Designing a nanobody against a MazG domain

The target is the putative catalytic core domain of a MazG NTP pyrophosphohydrolase from a Candidatus Woesebacteria bacterium: MNNLQQIWEKQKSFQKNFFDPENISEEERIKLTKEYILSVHRELGEILNVIPWKLHRANTKEYNKEHVQEEIIDTFKFLLNICILQGLTPESFEELFYKKSEIVEKRYADEMGENSKQLKLPFIENE

The starting binder is a 125-residue nanobody: QVQLQESGGGLVQPGGSLRLSCAASGFTSSRYTMGWFRQAPGKEREFVAASLSVLDLTNYADSVKGRFTISTDNAKNTVYLQMNSLNSGDTAVYYCAAGRLFSGGVKEPEGYIYWGQGTQVTVSS

The site is largely helical. Target residues Phe14, Phe18, Tyr36 and Phe78, with Phe19 on a loop, offer aromatic surface, while Glu35, Arg42, Glu43, Asp74 and Lys77 supply charges.

All structures and binding outcomes here are computed, and none is measured in a laboratory. Each variant makes substitutions in the template, the best binder so far. Numbering is sequential along each chain and follows no antibody scheme.

What do R100H and L101I do in CDR3, where Arg100 forms a salt bridge with target Glu43 and rests on Phe78, and Leu101 touches target Glu35?

Prediction: Computed binding goes down sharply, and no reliable pose emerges. Histidine is shorter than arginine and mostly neutral, so it probably loses the salt bridge, though isoleucine may also contribute.

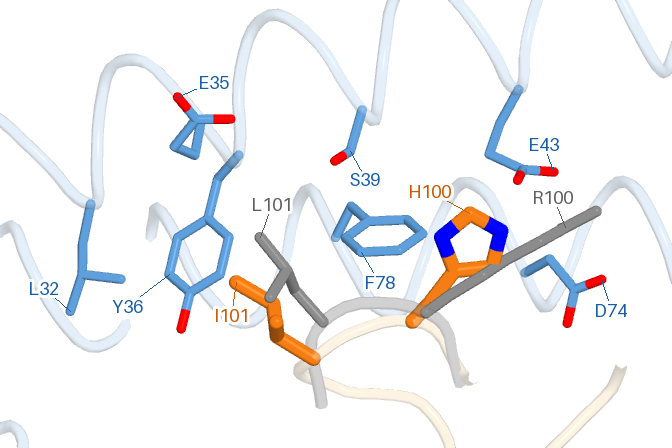
R100H and L101I are overlaid on the template's pose near target Glu35, Glu43 and Phe78, with old side chains gray, new ones orange and target residues blue. Throughout, dashed lines are the polar contacts of just the one model drawn; the text counts only contacts that most of the models share.

What happens with L57I and R100F, given that Leu57 in CDR2 lies against target Phe18 and Phe19, and Arg100 pairs with target Glu43?

Prediction: Predicted affinity falls steeply, leaving the binder's placement uncertain. Phenylalanine cannot pair with the acidic group, a plausible cost, but its effect is not separated from that of L57I.

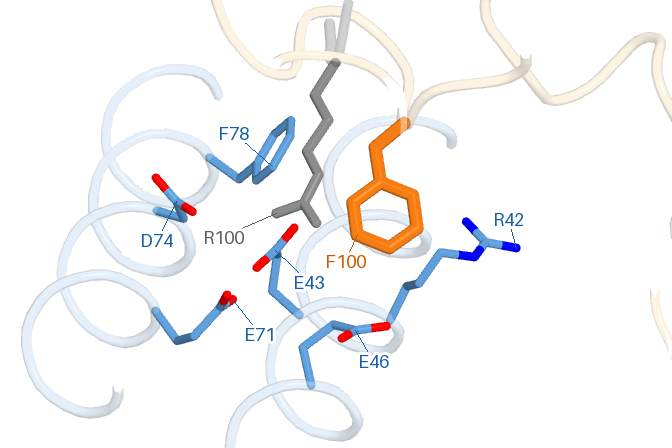
R100F is shown among target Arg42, Glu43, Asp74 and Phe78.

How do L52P and L101I fare, when Leu52 contacts target Phe18 and Phe19, and Leu101 meets target Glu35?

Prediction: The pair is predicted to be very harmful and yields no dependable complex. Proline may distort CDR2, while isoleucine branches closer to the backbone than leucine and may fit CDR3 poorly.

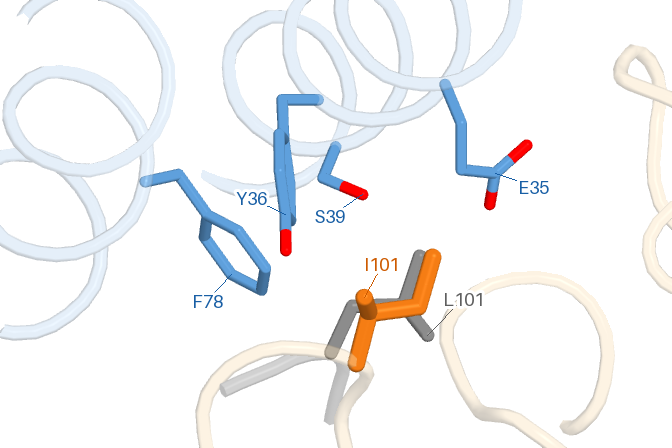
L101I appears beside target Glu35, Tyr36 and Phe78.

What follows from V54I and G105L, where Val54 rests against target Lys31 and Glu35, and Gly105 only grazes target Phe14?

Prediction: Predicted binding is reduced, and the binder shifts. Ile54 now meets target Arg42, while Leu105 finds no steady partner. Binder Arg31 trades its salt bridge with target Glu35 for one with Glu43. Binder Thr33 and Leu52 leave target Phe18, Leu52 moves onto target Phe14, and binder Leu55 reaches target Tyr36. Added bulk at either position may dislodge the original fit.

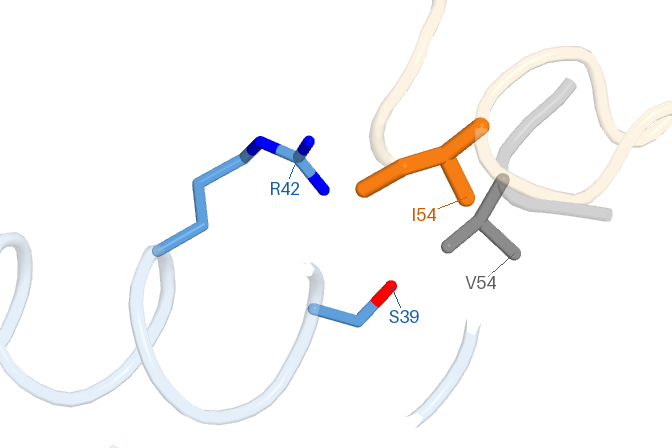
V54I is shown near target Ser39 and Arg42, with the template overlaid on the new pose.

What if V54I accompanies R100H, altering both the valine beside target Lys31 and Glu35 and the arginine that bridges to target Glu43?

Prediction: A large fall in affinity is predicted, with no trustworthy pose. Losing the positive charge is again a possible cause, although neither substitution is tested alone.

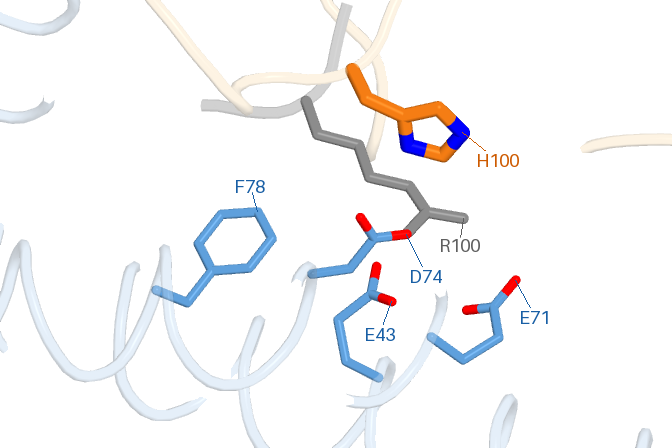
R100H is drawn with target Glu43, Asp74 and Phe78.

What is the effect of A50E and T58S, at CDR2 positions that only brush target Phe18?

Prediction: Computed binding goes far down, and the binder cannot be placed with confidence. Serine merely removes a methyl group, so the likelier cause is a charged glutamate beside an aromatic surface.

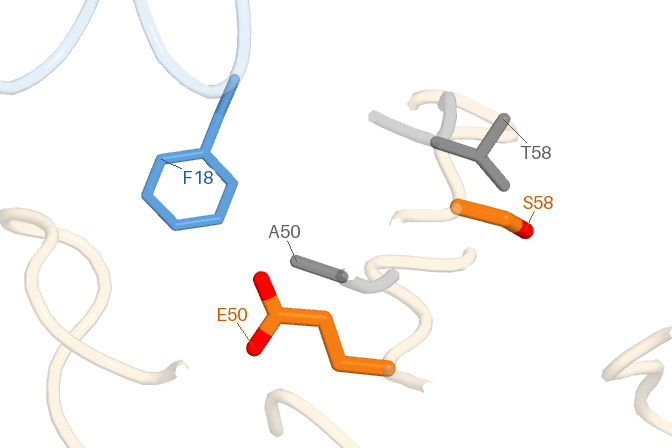
A50E and T58S are shown with target Phe18.

How does the binder respond to N59K and G104A? Asn59 hydrogen-bonds to the backbone of target Asn17 and touches Phe18, while Gly104 skims target Phe14.

Prediction: Predicted binding is greatly reduced, with no settled pose. Lysine may fail to reproduce the hydrogen bond, and alanine may restrict a turn that glycine allows.

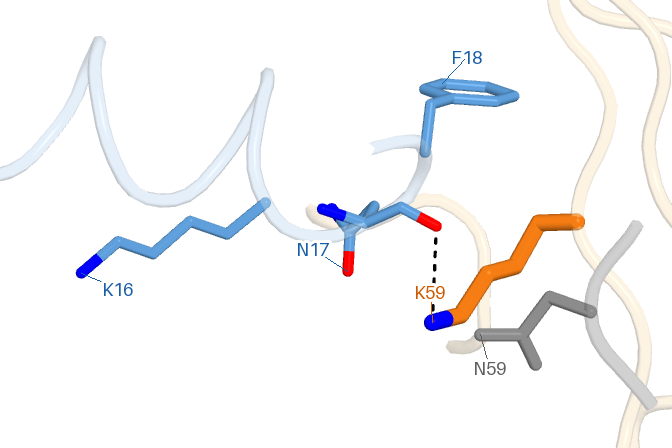
N59K appears near target Lys16, Asn17 and Phe18.

What comes of R100D and S103K? Arg100 pairs with target Glu43, Ser103 makes a backbone hydrogen bond to target Lys77, and both touch target Phe78.

Prediction: Predicted affinity rises, and this variant becomes the template. Asp100 forms a salt bridge with target Arg42 and stays on Phe78, though it sits near the like charge of Glu43. Lys103 keeps the backbone bond, bridges to target Glu43 and Asp74, and lies along Asp74, Lys77 and Phe78. Binder Phe102 gains a backbone hydrogen bond to target Asn81. The substitutions may cooperate, with lysine taking over the acidic patch while aspartate engages the neighbouring arginine.

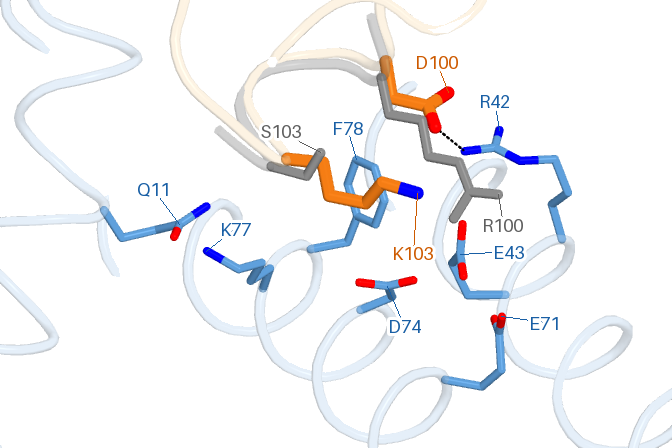
R100D and S103K are shown among target Arg42, Glu43, Asp74, Lys77 and Phe78.

What do L101P and G105L do to this template? Leu101 now touches target Glu35 and Tyr36 and makes a backbone hydrogen bond to Asn81, while Gly105 hardly reaches target Phe14.

Prediction: This combination is predicted to be severely harmful, and no credible pose results. Proline lacks a backbone amide hydrogen and could disrupt the loop's bonding, while Leu105 may crowd it.

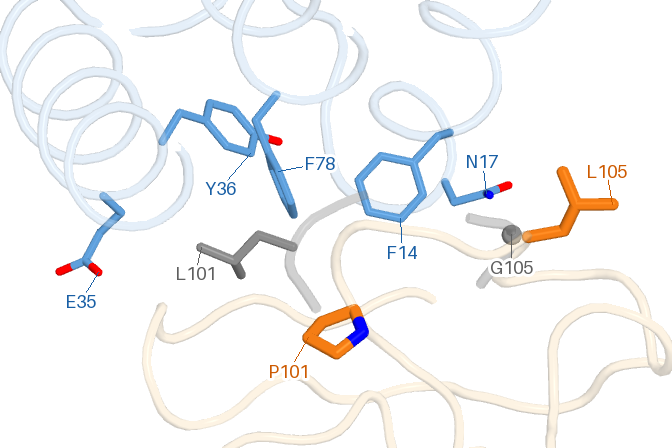
L101P and G105L are drawn with target Phe14, Glu35 and Tyr36.

What about L57P with F102L? Leu57 covers target Phe18 and Phe19. Phe102 nestles among target Phe14, Gln15, Phe18, Phe19 and Tyr36, with backbone hydrogen bonds to Gln11 and Asn81.

Prediction: Computed binding goes down steeply, without a reliable complex. Proline may deform CDR2 and remove its packing, so the result says little about Leu102 itself.

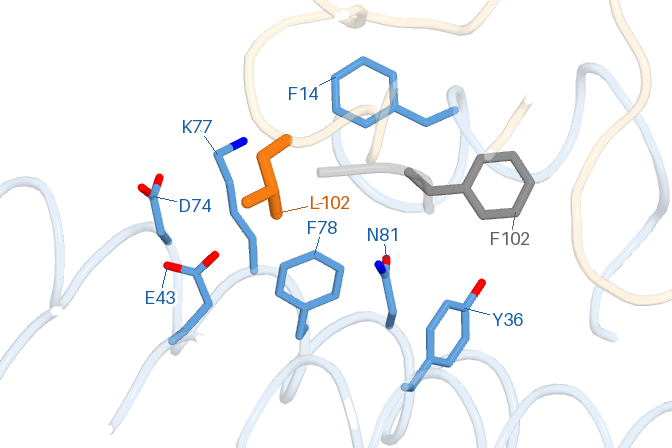
F102L is overlaid on the template's pose near target Phe14, Tyr36 and Asn81.

What results from K103S and V106I, when Lys103 pairs with target Glu43 and Asp74, and Val106 touches target Asn17 and Phe18?

Prediction: Predicted affinity falls a long way, and the pose is unresolved. Restoring serine removes the positive charge and probably leaves binder Asp100 facing target Glu43 uncompensated. Ile106 may add to the cost.

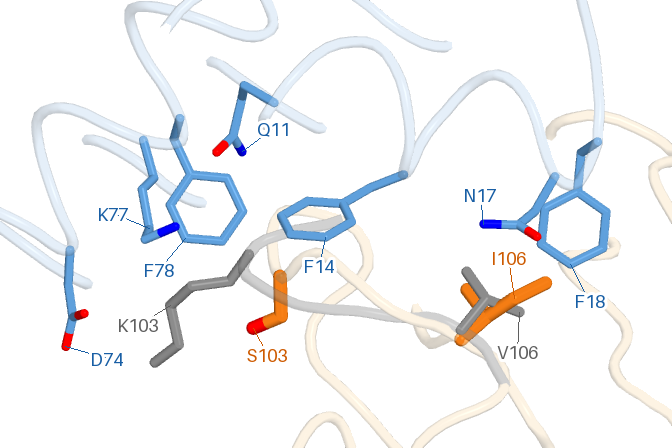
K103S and V106I are overlaid on the template's pose beside target Asn17, Phe18, Asp74 and Lys77.

How do T33I and L57W affect binding, where Thr33 in CDR1 touches target Phe18, and Leu57 meets target Phe18 and Phe19?

Prediction: Predicted binding is much reduced, with no convincing placement. Tryptophan may be too large here, and isoleucine replaces threonine's hydroxyl with extra bulk.

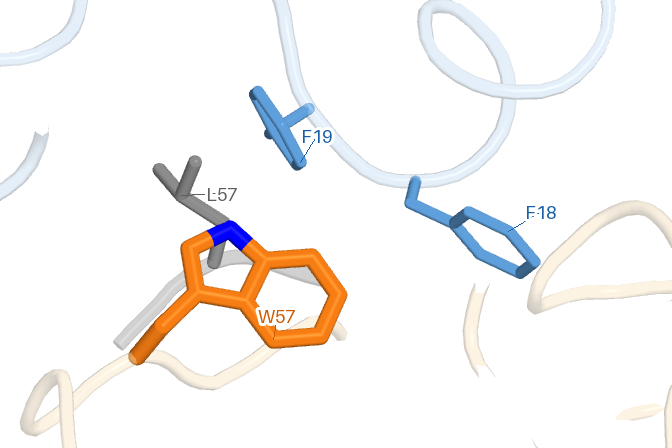
L57W is shown beside target Phe18 and Phe19.

What changes with L55V and L57F, given that Leu55 contacts target Phe19 and Glu28, and Leu57 sits against target Phe18 and Phe19?

Prediction: Together they are predicted to be very harmful, and no pose is dependable. Both positions stay hydrophobic, which suggests that side-chain length and shape matter here.

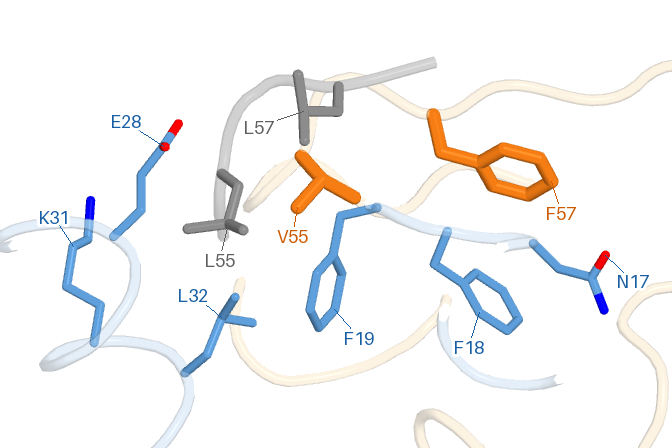
L55V and L57F appear with target Phe18, Phe19, Glu28 and Leu32.

Where do F102S and V106I lead, with Phe102 lying among the target's aromatic rings and Val106 against target Asn17 and Phe18?

Prediction: Computed binding goes down greatly. Ser102 keeps the backbone bond to target Gln11, hydrogen-bonds to Asn81 and touches Lys77 and Phe78, but gives up the former packing. Ile106 retains valine's partners. Binder Leu101 exchanges target Glu35 and Asn81 for Phe18, which binder Asn59 no longer touches. Lost hydrophobic filling at position 102 seems the likeliest explanation.

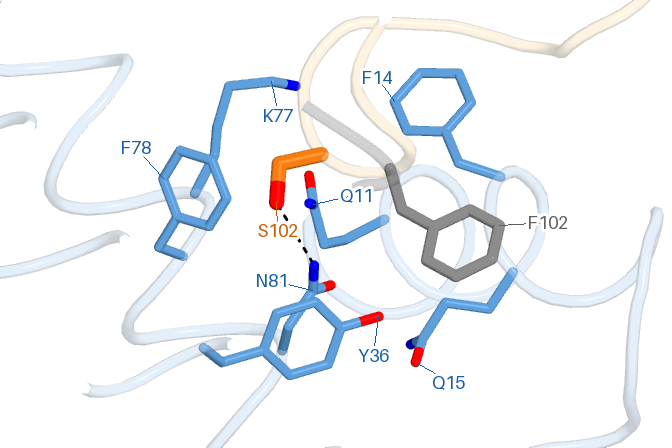
F102S is drawn with target Gln11, Lys77, Phe78 and Asn81.

What happens under D100I and F102Y, where Asp100 bridges to target Arg42, and Phe102 contacts target Phe14 and its aromatic neighbours?

Prediction: Predicted affinity falls sharply, and no reliable arrangement is found. Isoleucine cannot form the salt bridge, and tyrosine's hydroxyl may be hard to bury.

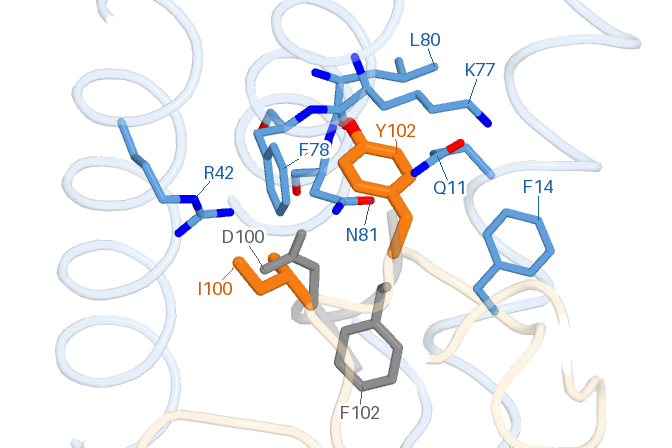
D100I and F102Y are overlaid on the template's pose near target Phe14, Arg42, Phe78 and Asn81.

How do T58V and F102L fare, when Thr58 only grazes target Phe18, and Phe102 touches target Phe14, Gln15, Phe18, Phe19 and Tyr36?

Prediction: Predicted binding is improved, and both substitutions enter the template. Val58 still scarcely meets the target. Leu102 keeps the backbone bonds to target Gln11 and Asn81 and the packing against Gln15, Phe18 and Phe19, but leaves Phe14 and Tyr36. Binder Leu55 regains target Leu32, binder Lys103 adds a backbone bond to target Gln11, and binder Leu101 loses its bond to target Asn81. A smaller hydrophobic residue may let CDR3 settle, but the contacts do not show which substitution is responsible. The earlier loss with F102L now points toward L57P.

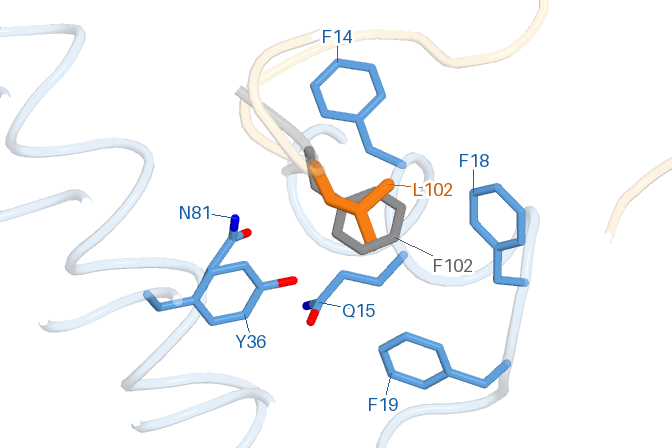
F102L is shown among target Phe14, Gln15, Phe18, Phe19, Tyr36 and Asn81.

The best design overall carries T58V, R100D, F102L and S103K. Its predicted binding is greatly improved over the start, and its interface is modelled with moderate confidence.

Its sequence is: QVQLQESGGGLVQPGGSLRLSCAASGFTSSRYTMGWFRQAPGKEREFVAASLSVLDLVNYADSVKGRFTISTDNAKNTVYLQMNSLNSGDTAVYYCAAGDLLKGGVKEPEGYIYWGQGTQVTVSS

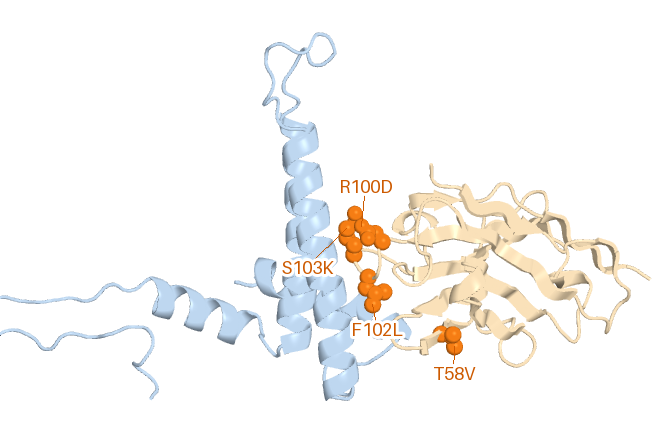
The final complex has the target in pale blue and the binder in pale orange, with side chains changed from the start as orange spheres.

The predictions favor a binder that covers target Phe18 and Phe19 with leucines at positions 52, 55, 57 and 102, supported by its own Thr33, Ala50, Asn59 and Val106. They also favor matched charges: binder Arg31 with target Glu35, binder Asp100 with target Arg42, and binder Lys103 with target Glu43 and Asp74. Backbone hydrogen bonds tie CDR3 to target Gln11, Lys77 and Asn81.

Because substitutions come in pairs, individual warnings are inferences. The predictions argue against prolines in the contact loops, a charge at binder position 50, replacing Leu57 or Leu101, enlarging Gly104 or Gly105, serine or tyrosine at 102, and keeping Asp100 without Lys103.